# Shaping an antibody Fv around an arginine in a helix-turn-helix protein

An arginine set between two prolines in a loop marks this site on the target, a helix-turn-helix type 11 domain-containing protein. Nearby lie strands bearing hydrophobic side chains and helices rich in polar ones. All structures and outcomes here are computed by a structural model, so they are plausible but have not been measured.

Target sequence: MTKKGLDKVILKYVGDQAPRPVSTREISEKLKIAWHTADRYCLKLQLQKKFSCFTIGKSTAWFIVK

Starting Fv: VH: QVQLVQSGAEVKKPGSSVKVSCKASGGTFSPFVLSWVRQAPGQGLEWMGWIFSKGSNTNYAQKFQGRVIITADESSNTAYMELNSLKSEDTAVYYCAKHPLDENSLFSEDGFIEKKIWGQGTMVTVSS VL: DIVLTQTPLSLPVSLGDQASISCRSSQSLVDSDGADNLHWYLQKPGQSPKLLIYKVSNRASGVPDRFSGSGSGTDFTLKISRVEAEDLGVYFCSQKDSDGNVTFGAGTKLELK

This is the structural model for those sequences.
């Protein structure tokens, strides 16, 4: 599994779903990556101020920060 | 059952502003995604923008950029649309439409699209 | 912005007729999942719009099977196999682009001859 450009792929996928926020599970399943990999990249994008999130039930949902 | 209740009809003069509210009642939870759409008399639907209640994340149609402000108060389940510098062509019914964001709707694109709920509309008349 | 062009703008029918409404997009509506993000609404007189069909061909809950949607890319069609009185009103197609912008077609008024 290549890691190059995965942050860009995740960023594009989540952006395309706007305004619907996207769970870590959905990102993992749609991009066929491990859940922890999706989580780590989403956290990276959040630290870069490109993503934000909230919790609903047991899930974390991600959305684009403009 | 969730319903959206909009503020009452308004009559405004050109150059003034209007702020229309849209409150969810009978529902339980934020966050929410809410759109504003207007319809001039005898005309079609025109999308104005949406807001995601978390982080005040907004997107406005280019036609309204700079004149429209959409806000949300998550604690009261209420969204607002403010339209500034009103002109006679802004005479229309203004609708809010809400996407519920529960676990079922959030994790199902089909549910997100299908469960969209519309308010009753607010007539705004702009005349001198 | 993506432009949706509906034809016809007015569609007079008799009850029991088949009706067909076209929506043409200025750009492809295929999203990152390969699905077309095109929806159909019905607005009856004095009411807010209600969803009929989402993502080209999926009927919303409670929508009778006489309604069907088809098409791909830029050309989409809504069909009503046998028009009933409750189907009269204005039909709008709608889309959301990758930037989250929404546009509507101008509407097609389904009315009695």
């Amino acid at each position: 599994m290549t890691k190059k450009g995965l942050d860009k792929v995740i960023l594009k996928y989540v952006g395309d779903q706007a305004p619907r926020p996207v769970s870590t599970r959905e990102i993992s399943e749609k991009l066929k990556i491990a859940w922890h990999t999706a989580d780590r990249y989403c956290l990276k994008l959040q630290l870069q101020k490109k993503f934000s999130c909230f919790t609903i039930g047991k899930s974390t949902a991600w959305f684009i920060v403009k | 059952q969730v319903q959206l209740v909009q503020s009452g009809a308004e009559v405004k003069k050109p150059g003034s502003s209007v702020k229309v509210s849209c409150k969810a009642s009978g529902g339980t939870f934020s966050p929410f995604v809410l759109s504003w759409v207007r319809q001039a008399p005898g005309q079609g639907l025109e999308w104005m923008g949406w807001i995601f209640s978390k982080g005040s994340n907004t997107n406005y149609a280019q036609k309204f950029q700079g004149r429209v402000i959409i806000t949300a108060d998550e604690s009261s389940n209420t969204a607002y649309m403010e339209l500034n510098s009103l002109k006679s062509e802004d005479t229309a019914v203004y609708y809010c439409a809400k996407h519920p964001l529960d676990e079922n709707s959030l994790f199902s694109e089909d549910g997100f699209i299908e469960k969209k709920i519309w308010g009753q509309g607010t007539m705004v008349t702009v005349s001198s | 912005d993506i432009v949706l062009t509906q034809t016809p703008l007015s569609l007079p029918v008799s009850l029991g007729d088949q009706a067909s409404i076209s929506c043409r997009s200025s750009q492809s509506l295929v999203d990152s999942d390969g699905a077309d993000n095109l929806h159909w609404y019905l607005q009856k007189p004095g009411q807010s719009p209600k969803l009929l069909i989402y993502k080209v061909s999926n009927r919303a809950s409670g929508v009778p099977d006489r309604f069907s949607g088809s098409g791909s890319g830029t050309d989409f069609t809504l069909k009503i196999s046998r028009v009933e009185a409750e189907d009269l009103g204005v039909y709008f197609c709608s889309q959301k682009d990758s930037d989250g912008n929404v546009t509507f077609g101008a509407g097609t008024k389904l009315e009695l001859k």

Binder residues carry H: for the heavy chain or L: for the light chain, and target residues have no prefix. Numbering runs sequentially along each chain. Each mutant is compared with the parent sequence, the best design so far.

At the start, the heavy chain surrounds Pro19, Arg20 and Pro21 and reaches Phe54, Ile56 and Phe63 on the strands. The light chain makes polar contacts with Asp16, the Ala18 backbone and Lys30.

## H:L106Y + H:E109D + L:D33H

With H:L106Y + H:E109D + L:D33H, predicted binding is unchanged. In CDR-H3, H:Leu106 rests against Pro21, Ile56 and Ala61, whereas tyrosine only grazes Arg20. H:Asp109 gains a salt bridge to Arg20, and L:His33 in CDR-L1 trades the Lys30 salt bridge for contact with Tyr13. Gains and losses may cancel, and the parent sequence stays.

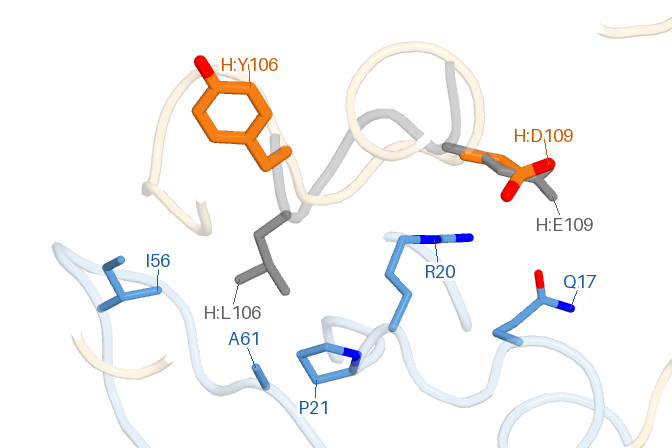
H:L106Y and H:E109D near Arg20, Pro21, Ile56 and Ala61, with old side chains gray, new ones orange and target residues blue. Here and below, any dashes link polar atoms that lie close in one sampled model; the text follows the consensus of the predictions, so the two can differ.

## H:E109D

H:E109D alone leaves predicted binding about the same. Glutamate already lies against Arg20, and the shorter aspartate adds a salt bridge. The cost of pulling water from both charges may offset their attraction. The swap is not kept.

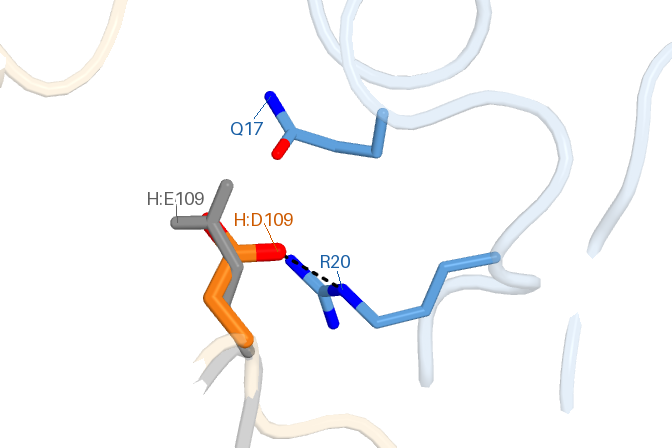
H:E109D beside Gln17 and Arg20.

## H:F29P + H:S108N + H:F112Y + L:L29F

The mutant H:F29P + H:S108N + H:F112Y + L:L29F is more likely to bind, by the model, and becomes the parent sequence. Of the replaced residues, only H:Phe112 in CDR-H3 steadily touches the target, and tyrosine there keeps Arg20 while losing Pro19. The contacts do not explain the gain.

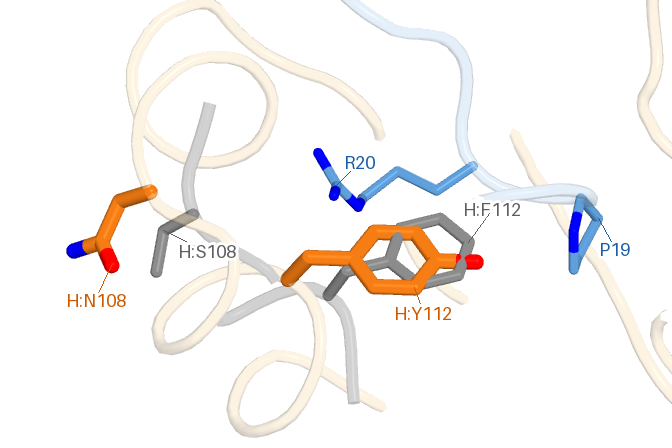
H:F112Y and H:S108N with Pro19 and Arg20.

## H:N57D + H:L101F + L:S32G

H:N57D + H:L101F + L:S32G sharply reduces predicted binding and is dropped. In CDR-H2, H:Asp57 touches Lys66 but loses asparagine's hydrogen bond to the Ile64 backbone. L:Gly32 loses serine's bond to Asp16 and its contact with Tyr13.

H:Phe101 extends beyond Pro21 to Phe54 and Ile56, while H:Leu106 comes off Pro21 and Ile56. The larger ring may crowd its neighbor, though the lost hydrogen bonds could matter as much.

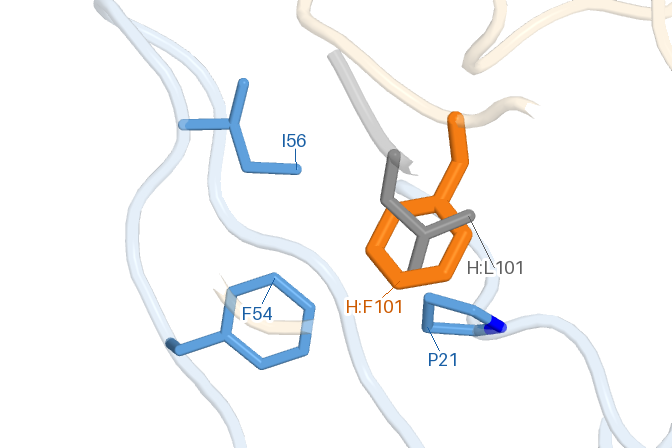
H:L101F among Pro21, Phe54 and Ile56.

## H:P31S + H:Y112K + L:D33S

By the model, H:P31S + H:Y112K + L:D33S is far less likely to bind, and it is discarded. In the parent sequence, H:Pro31 meets Phe54, H:Tyr112 lies against Arg20, and L:Asp33 pairs with Lys30. The mutant cannot be placed reliably, so its contacts are unknown. Repulsion between H:Lys112 and Arg20 is one possible cause.

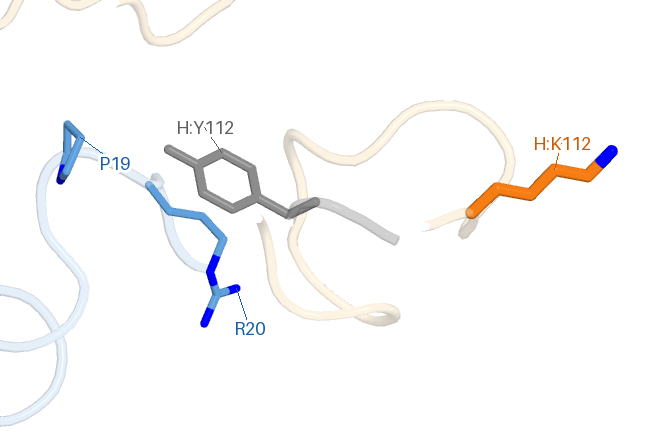
H:Y112K, overlaid on the parent sequence's pose, near Pro19 and Arg20.

## H:F52M + H:T58L + H:S105Y

Predicted binding holds steady with H:F52M + H:T58L + H:S105Y. In CDR-H2, H:Met52 retains Phe54 and Phe63 but loses Pro21, and H:Leu58 lacks the earlier backbone hydrogen bond to Lys66. H:Tyr105 finds no lasting partner. New contacts elsewhere, including a bond from the H:Leu106 backbone to Arg20, may compensate. None of the swaps is kept.

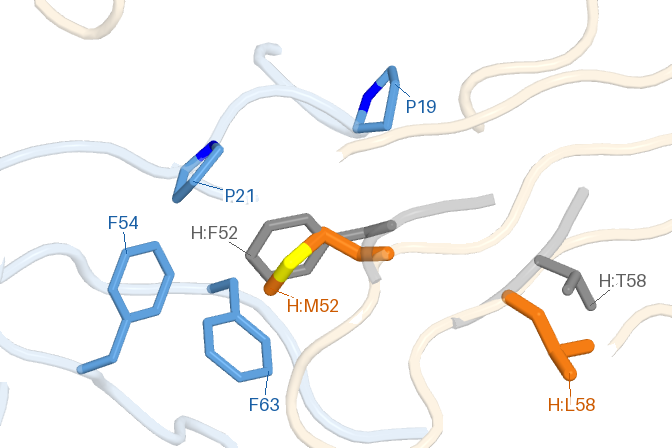
H:F52M and H:T58L with Pro21, Phe54 and Phe63.

## H:E109Y + L:A35D + L:N37Y

H:E109Y + L:A35D + L:N37Y improves predicted binding, and all three swaps carry forward. H:Tyr109 lies against Arg20 as glutamate does, but offers a ring, which can suit arginine's flat, charged tip. In CDR-L1, two previously unengaged positions come into play: L:Tyr37 hydrogen-bonds to Gln17, and L:Asp35 brushes Lys30. Their separate contributions are unresolved.

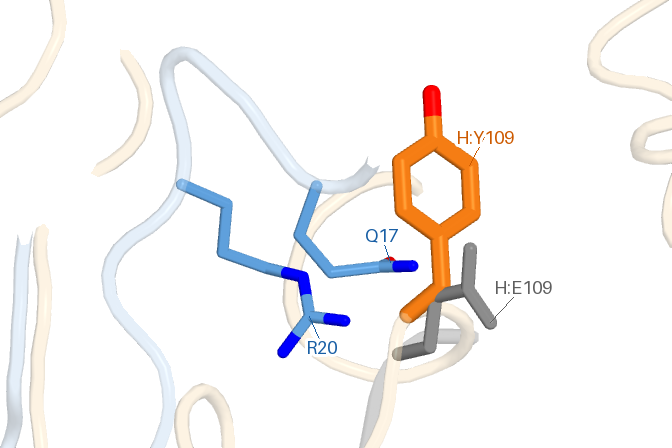
H:E109Y next to Gln17 and Arg20.

## H:P31E + H:V33M + H:L106F + L:D35F

With H:P31E + H:V33M + H:L106F + L:D35F, predicted binding is greatly reduced, so the parent sequence stands. In CDR-H1, H:Glu31 loses proline's contact with Phe54 and Ile56, and H:Met33 meets Pro21 instead of Pro19. H:Phe106 gains Phe54 but gives up Ala61 and a backbone hydrogen bond to Ser23, while L:Phe35 makes no steady contact. The whole pose moves, perhaps because added bulk and a charge fit this hydrophobic surface poorly.

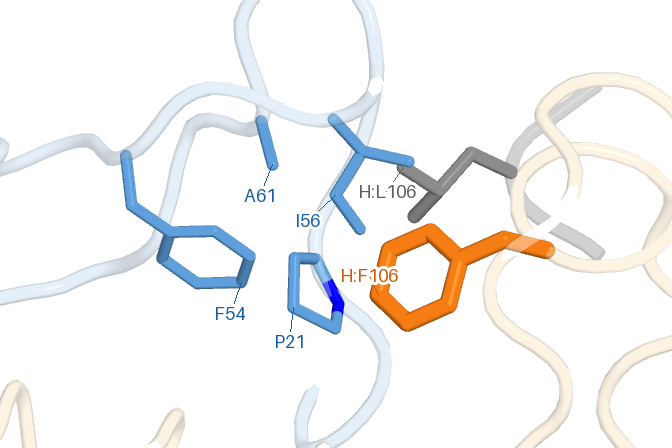
H:L106F with Pro21, Phe54, Ile56 and Ala61.

## H:N57S + L:D33G + L:D35T

The model finds H:N57S + L:D33G + L:D35T about as likely to bind as the parent sequence, which stays. H:Ser57 loses the bond to the Ile64 backbone, L:Gly33 loses the Lys30 salt bridge, and L:Thr35 has no steady partner. These polar contacts seem dispensable here, although a regained bond from L:Ser32 to Asp16 may mask a cost.

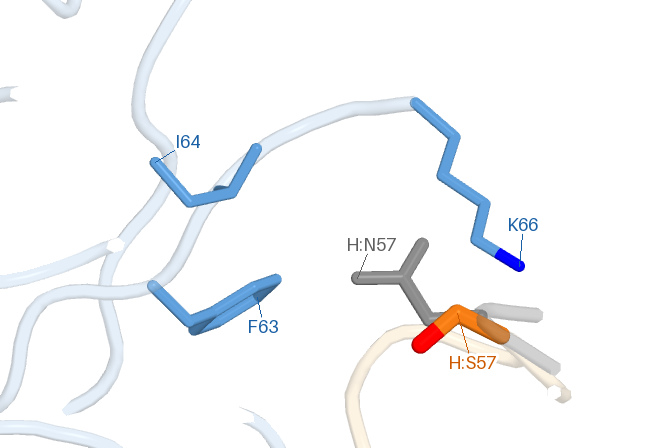
H:N57S near Phe63, Ile64 and Lys66.

## L:D33L

L:D33L leaves predicted binding unchanged and is not adopted here. The salt bridge to Lys30 gives way to leucine nestled among Tyr13, Lys30 and Leu31. Nonpolar contact apparently serves this helical patch about as well as a charge pair.

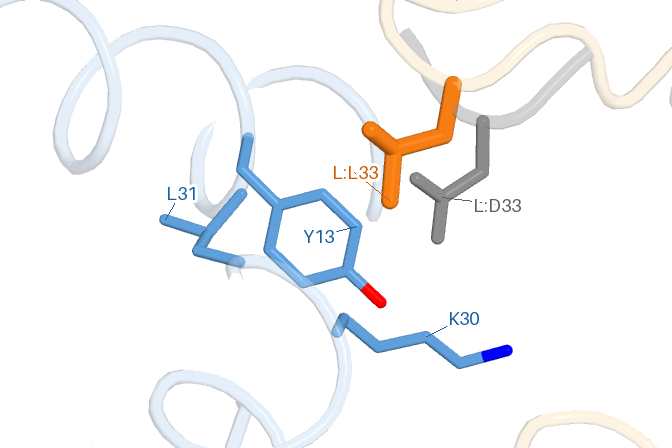
L:D33L among Tyr13, Lys30 and Leu31.

## H:L34V + H:L106I + L:D33L

For H:L34V + H:L106I + L:D33L, predicted binding is improved, giving a new parent sequence. H:Ile106 keeps leucine's contacts with Pro21, Ile56 and Ala61, and now also sits against Ser23 with an added hydrogen bond between their backbones. L:Leu33 again meets Tyr13, Lys30 and Leu31, while H:Val34 stays out of contact.

Because L:D33L alone is neutral, the gain probably involves the heavy-chain swaps. Isoleucine's branching near the backbone favors extended conformations and may aid the pairing with Ser23, but no mutant isolates it.

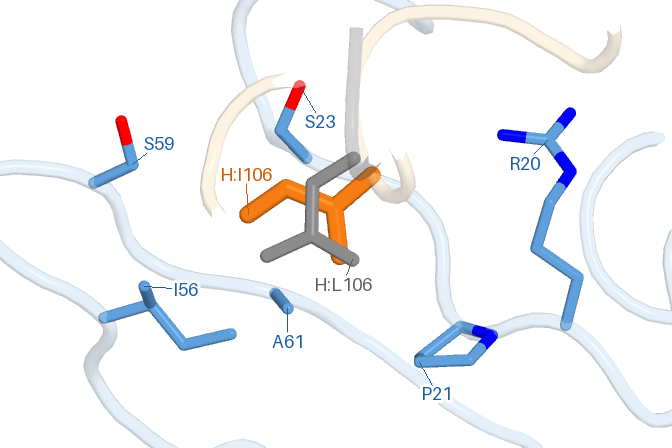
H:L106I with Pro21, Ser23, Ile56 and Ala61.

## H:F52L + H:F107Y + L:G100A

H:F52L + H:F107Y + L:G100A makes no clear difference to predicted binding and is set aside. H:Leu52 holds Phe63 but loses Pro21 and Phe54. H:Tyr107 stays against Arg25 and adds a backbone hydrogen bond to it, and L:Ala100 in CDR-L3 makes fuller contact with Ala18. H:Ile106 also slips off Pro21, so losses may balance the gains.

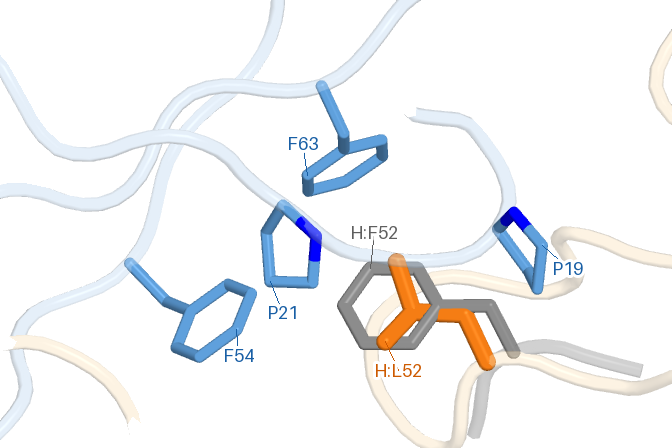
H:F52L near Pro21, Phe54 and Phe63.

## H:Y109D

H:Y109D makes the Fv less likely to bind, by the model, so tyrosine stays. Aspartate keeps the Arg20 contact and even adds a salt bridge. This single swap suggests that Arg20 is better served by a broad aromatic surface here than by an opposite charge, consistent with aspartate's earlier tie with glutamate.

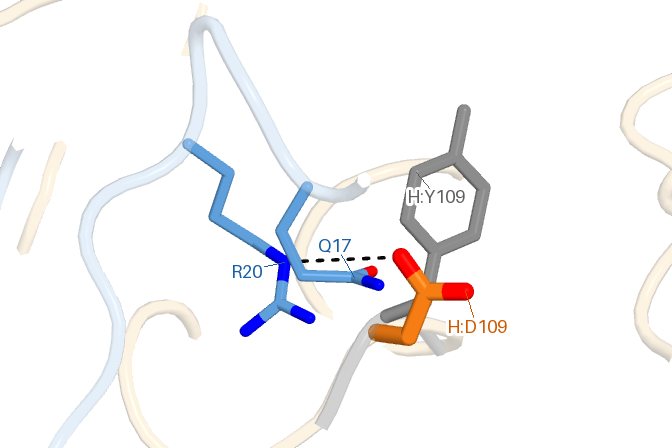
H:Y109D beside Gln17 and Arg20.

## L:D31T

Predicted binding is essentially unaffected by L:D31T, which is not kept. Threonine at this CDR-L1 position still touches Asp16 but lacks aspartate's hydrogen bond to Gln17, and the L:Ser32 backbone loses its bond to Asp16. Those bonds appear to add little.

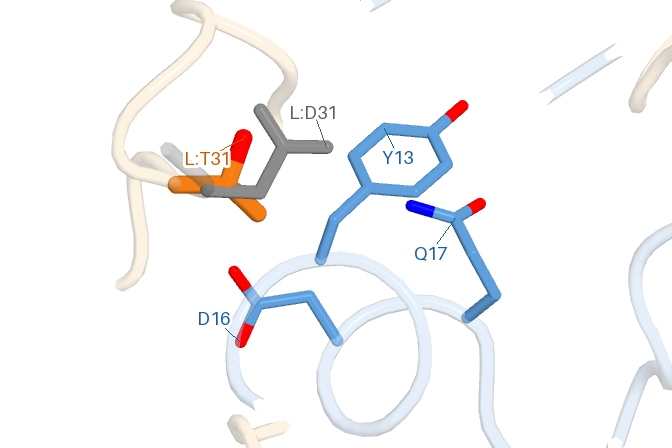
L:D31T with Tyr13, Asp16 and Gln17.

## H:F52L

On its own, H:F52L improves predicted binding and enters the parent sequence. Leucine gives up Phe54 but holds Pro21 and Phe63, and H:Lys54 regains Phe63. The smaller side chain may let CDR-H2 settle more comfortably. Pro21 contact is missing in the neutral mutants with methionine or leucine here, so their accompanying swaps may hide a benefit.

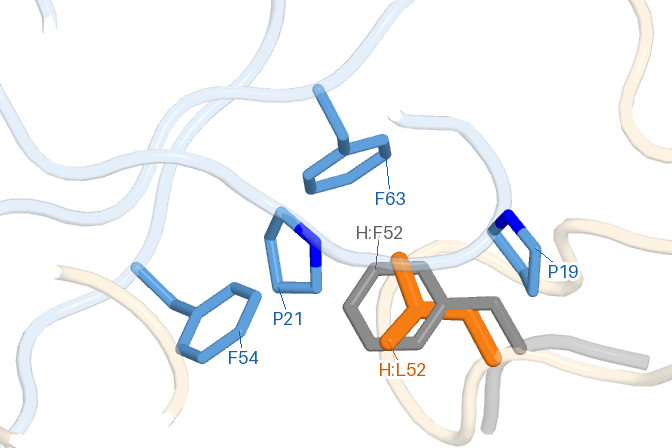
H:F52L with Pro19, Pro21, Phe54 and Phe63.

## H:G55L + H:I106L + H:Y112E + L:Y37L

H:G55L + H:I106L + H:Y112E + L:Y37L reduces predicted binding and is dropped. H:Leu55 makes fuller contact with Phe63, and H:Glu112 replaces a ring against Arg20 with a salt bridge. However, H:Leu106 loses Pro21 and the Ser23 hydrogen bonds, and L:Leu37 cannot hydrogen-bond to Gln17 as tyrosine does. Any of these changes could contribute.

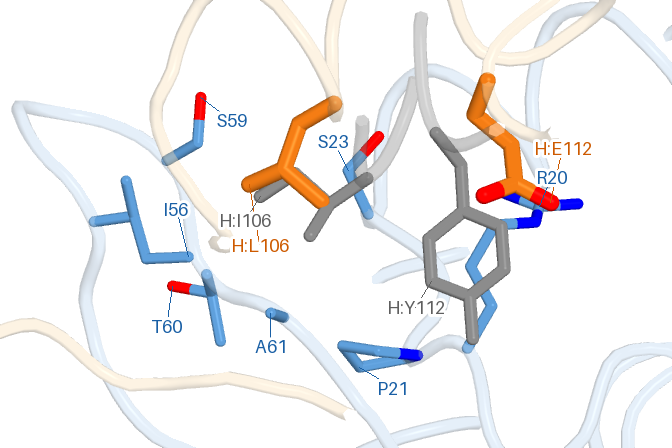
H:I106L and H:Y112E with Arg20, Pro21, Ser23, Ile56 and Ala61.

## The resulting design

The best design is the single H:F52L mutant with its inherited swaps: H:F29P + H:L34V + H:L106I + H:S108N + H:E109Y + H:F112Y + L:L29F + L:D33L + L:A35D + L:N37Y. Its predicted binding is greatly improved over the start, and the interface is modelled with confidence.

Final Fv: VH: QVQLVQSGAEVKKPGSSVKVSCKASGGTPSPFVVSWVRQAPGQGLEWMGWILSKGSNTNYAQKFQGRVIITADESSNTAYMELNSLKSEDTAVYYCAKHPLDENSIFNYDGYIEKKIWGQGTMVTVSS VL: DIVLTQTPLSLPVSLGDQASISCRSSQSFVDSLGDDYLHWYLQKPGQSPKLLIYKVSNRASGVPDRFSGSGSGTDFTLKISRVEAEDLGVYFCSQKDSDGNVTFGAGTKLELK

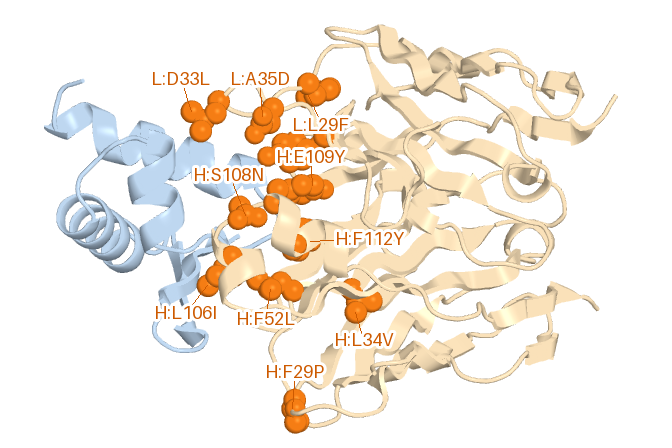
The whole final complex, with the target pale blue, the binder pale orange and side chains that differ from the start as orange spheres.

## What this target wants from a binder

The predictions favor aromatic and aliphatic cover for the loop from Pro19 to Pro21. H:Tyr109 and H:Tyr112 lie against Arg20, with the clearest evidence for a ring at H:109. H:Val33 and H:Trp50 cover Pro19, and H:Leu101 meets Pro21.

Between that loop and the strands, the model favors medium-sized, branched hydrophobic residues. H:Leu52 spans Pro21 and Phe63, while H:Ile106 touches Pro21, Ile56 and Ala61 and pairs its backbone with Ser23. H:Pro31 covers Phe54. On the helices, L:Tyr37 supplies a hydrogen bond to Gln17, and L:33 accepts either aspartate or leucine.

The predictions argue against trading a ring at Arg20 for a charge, even one that forms a salt bridge. They also caution against phenylalanine at H:101 or H:106 and polar replacements for H:Pro31, although those swaps appear only in combination with others.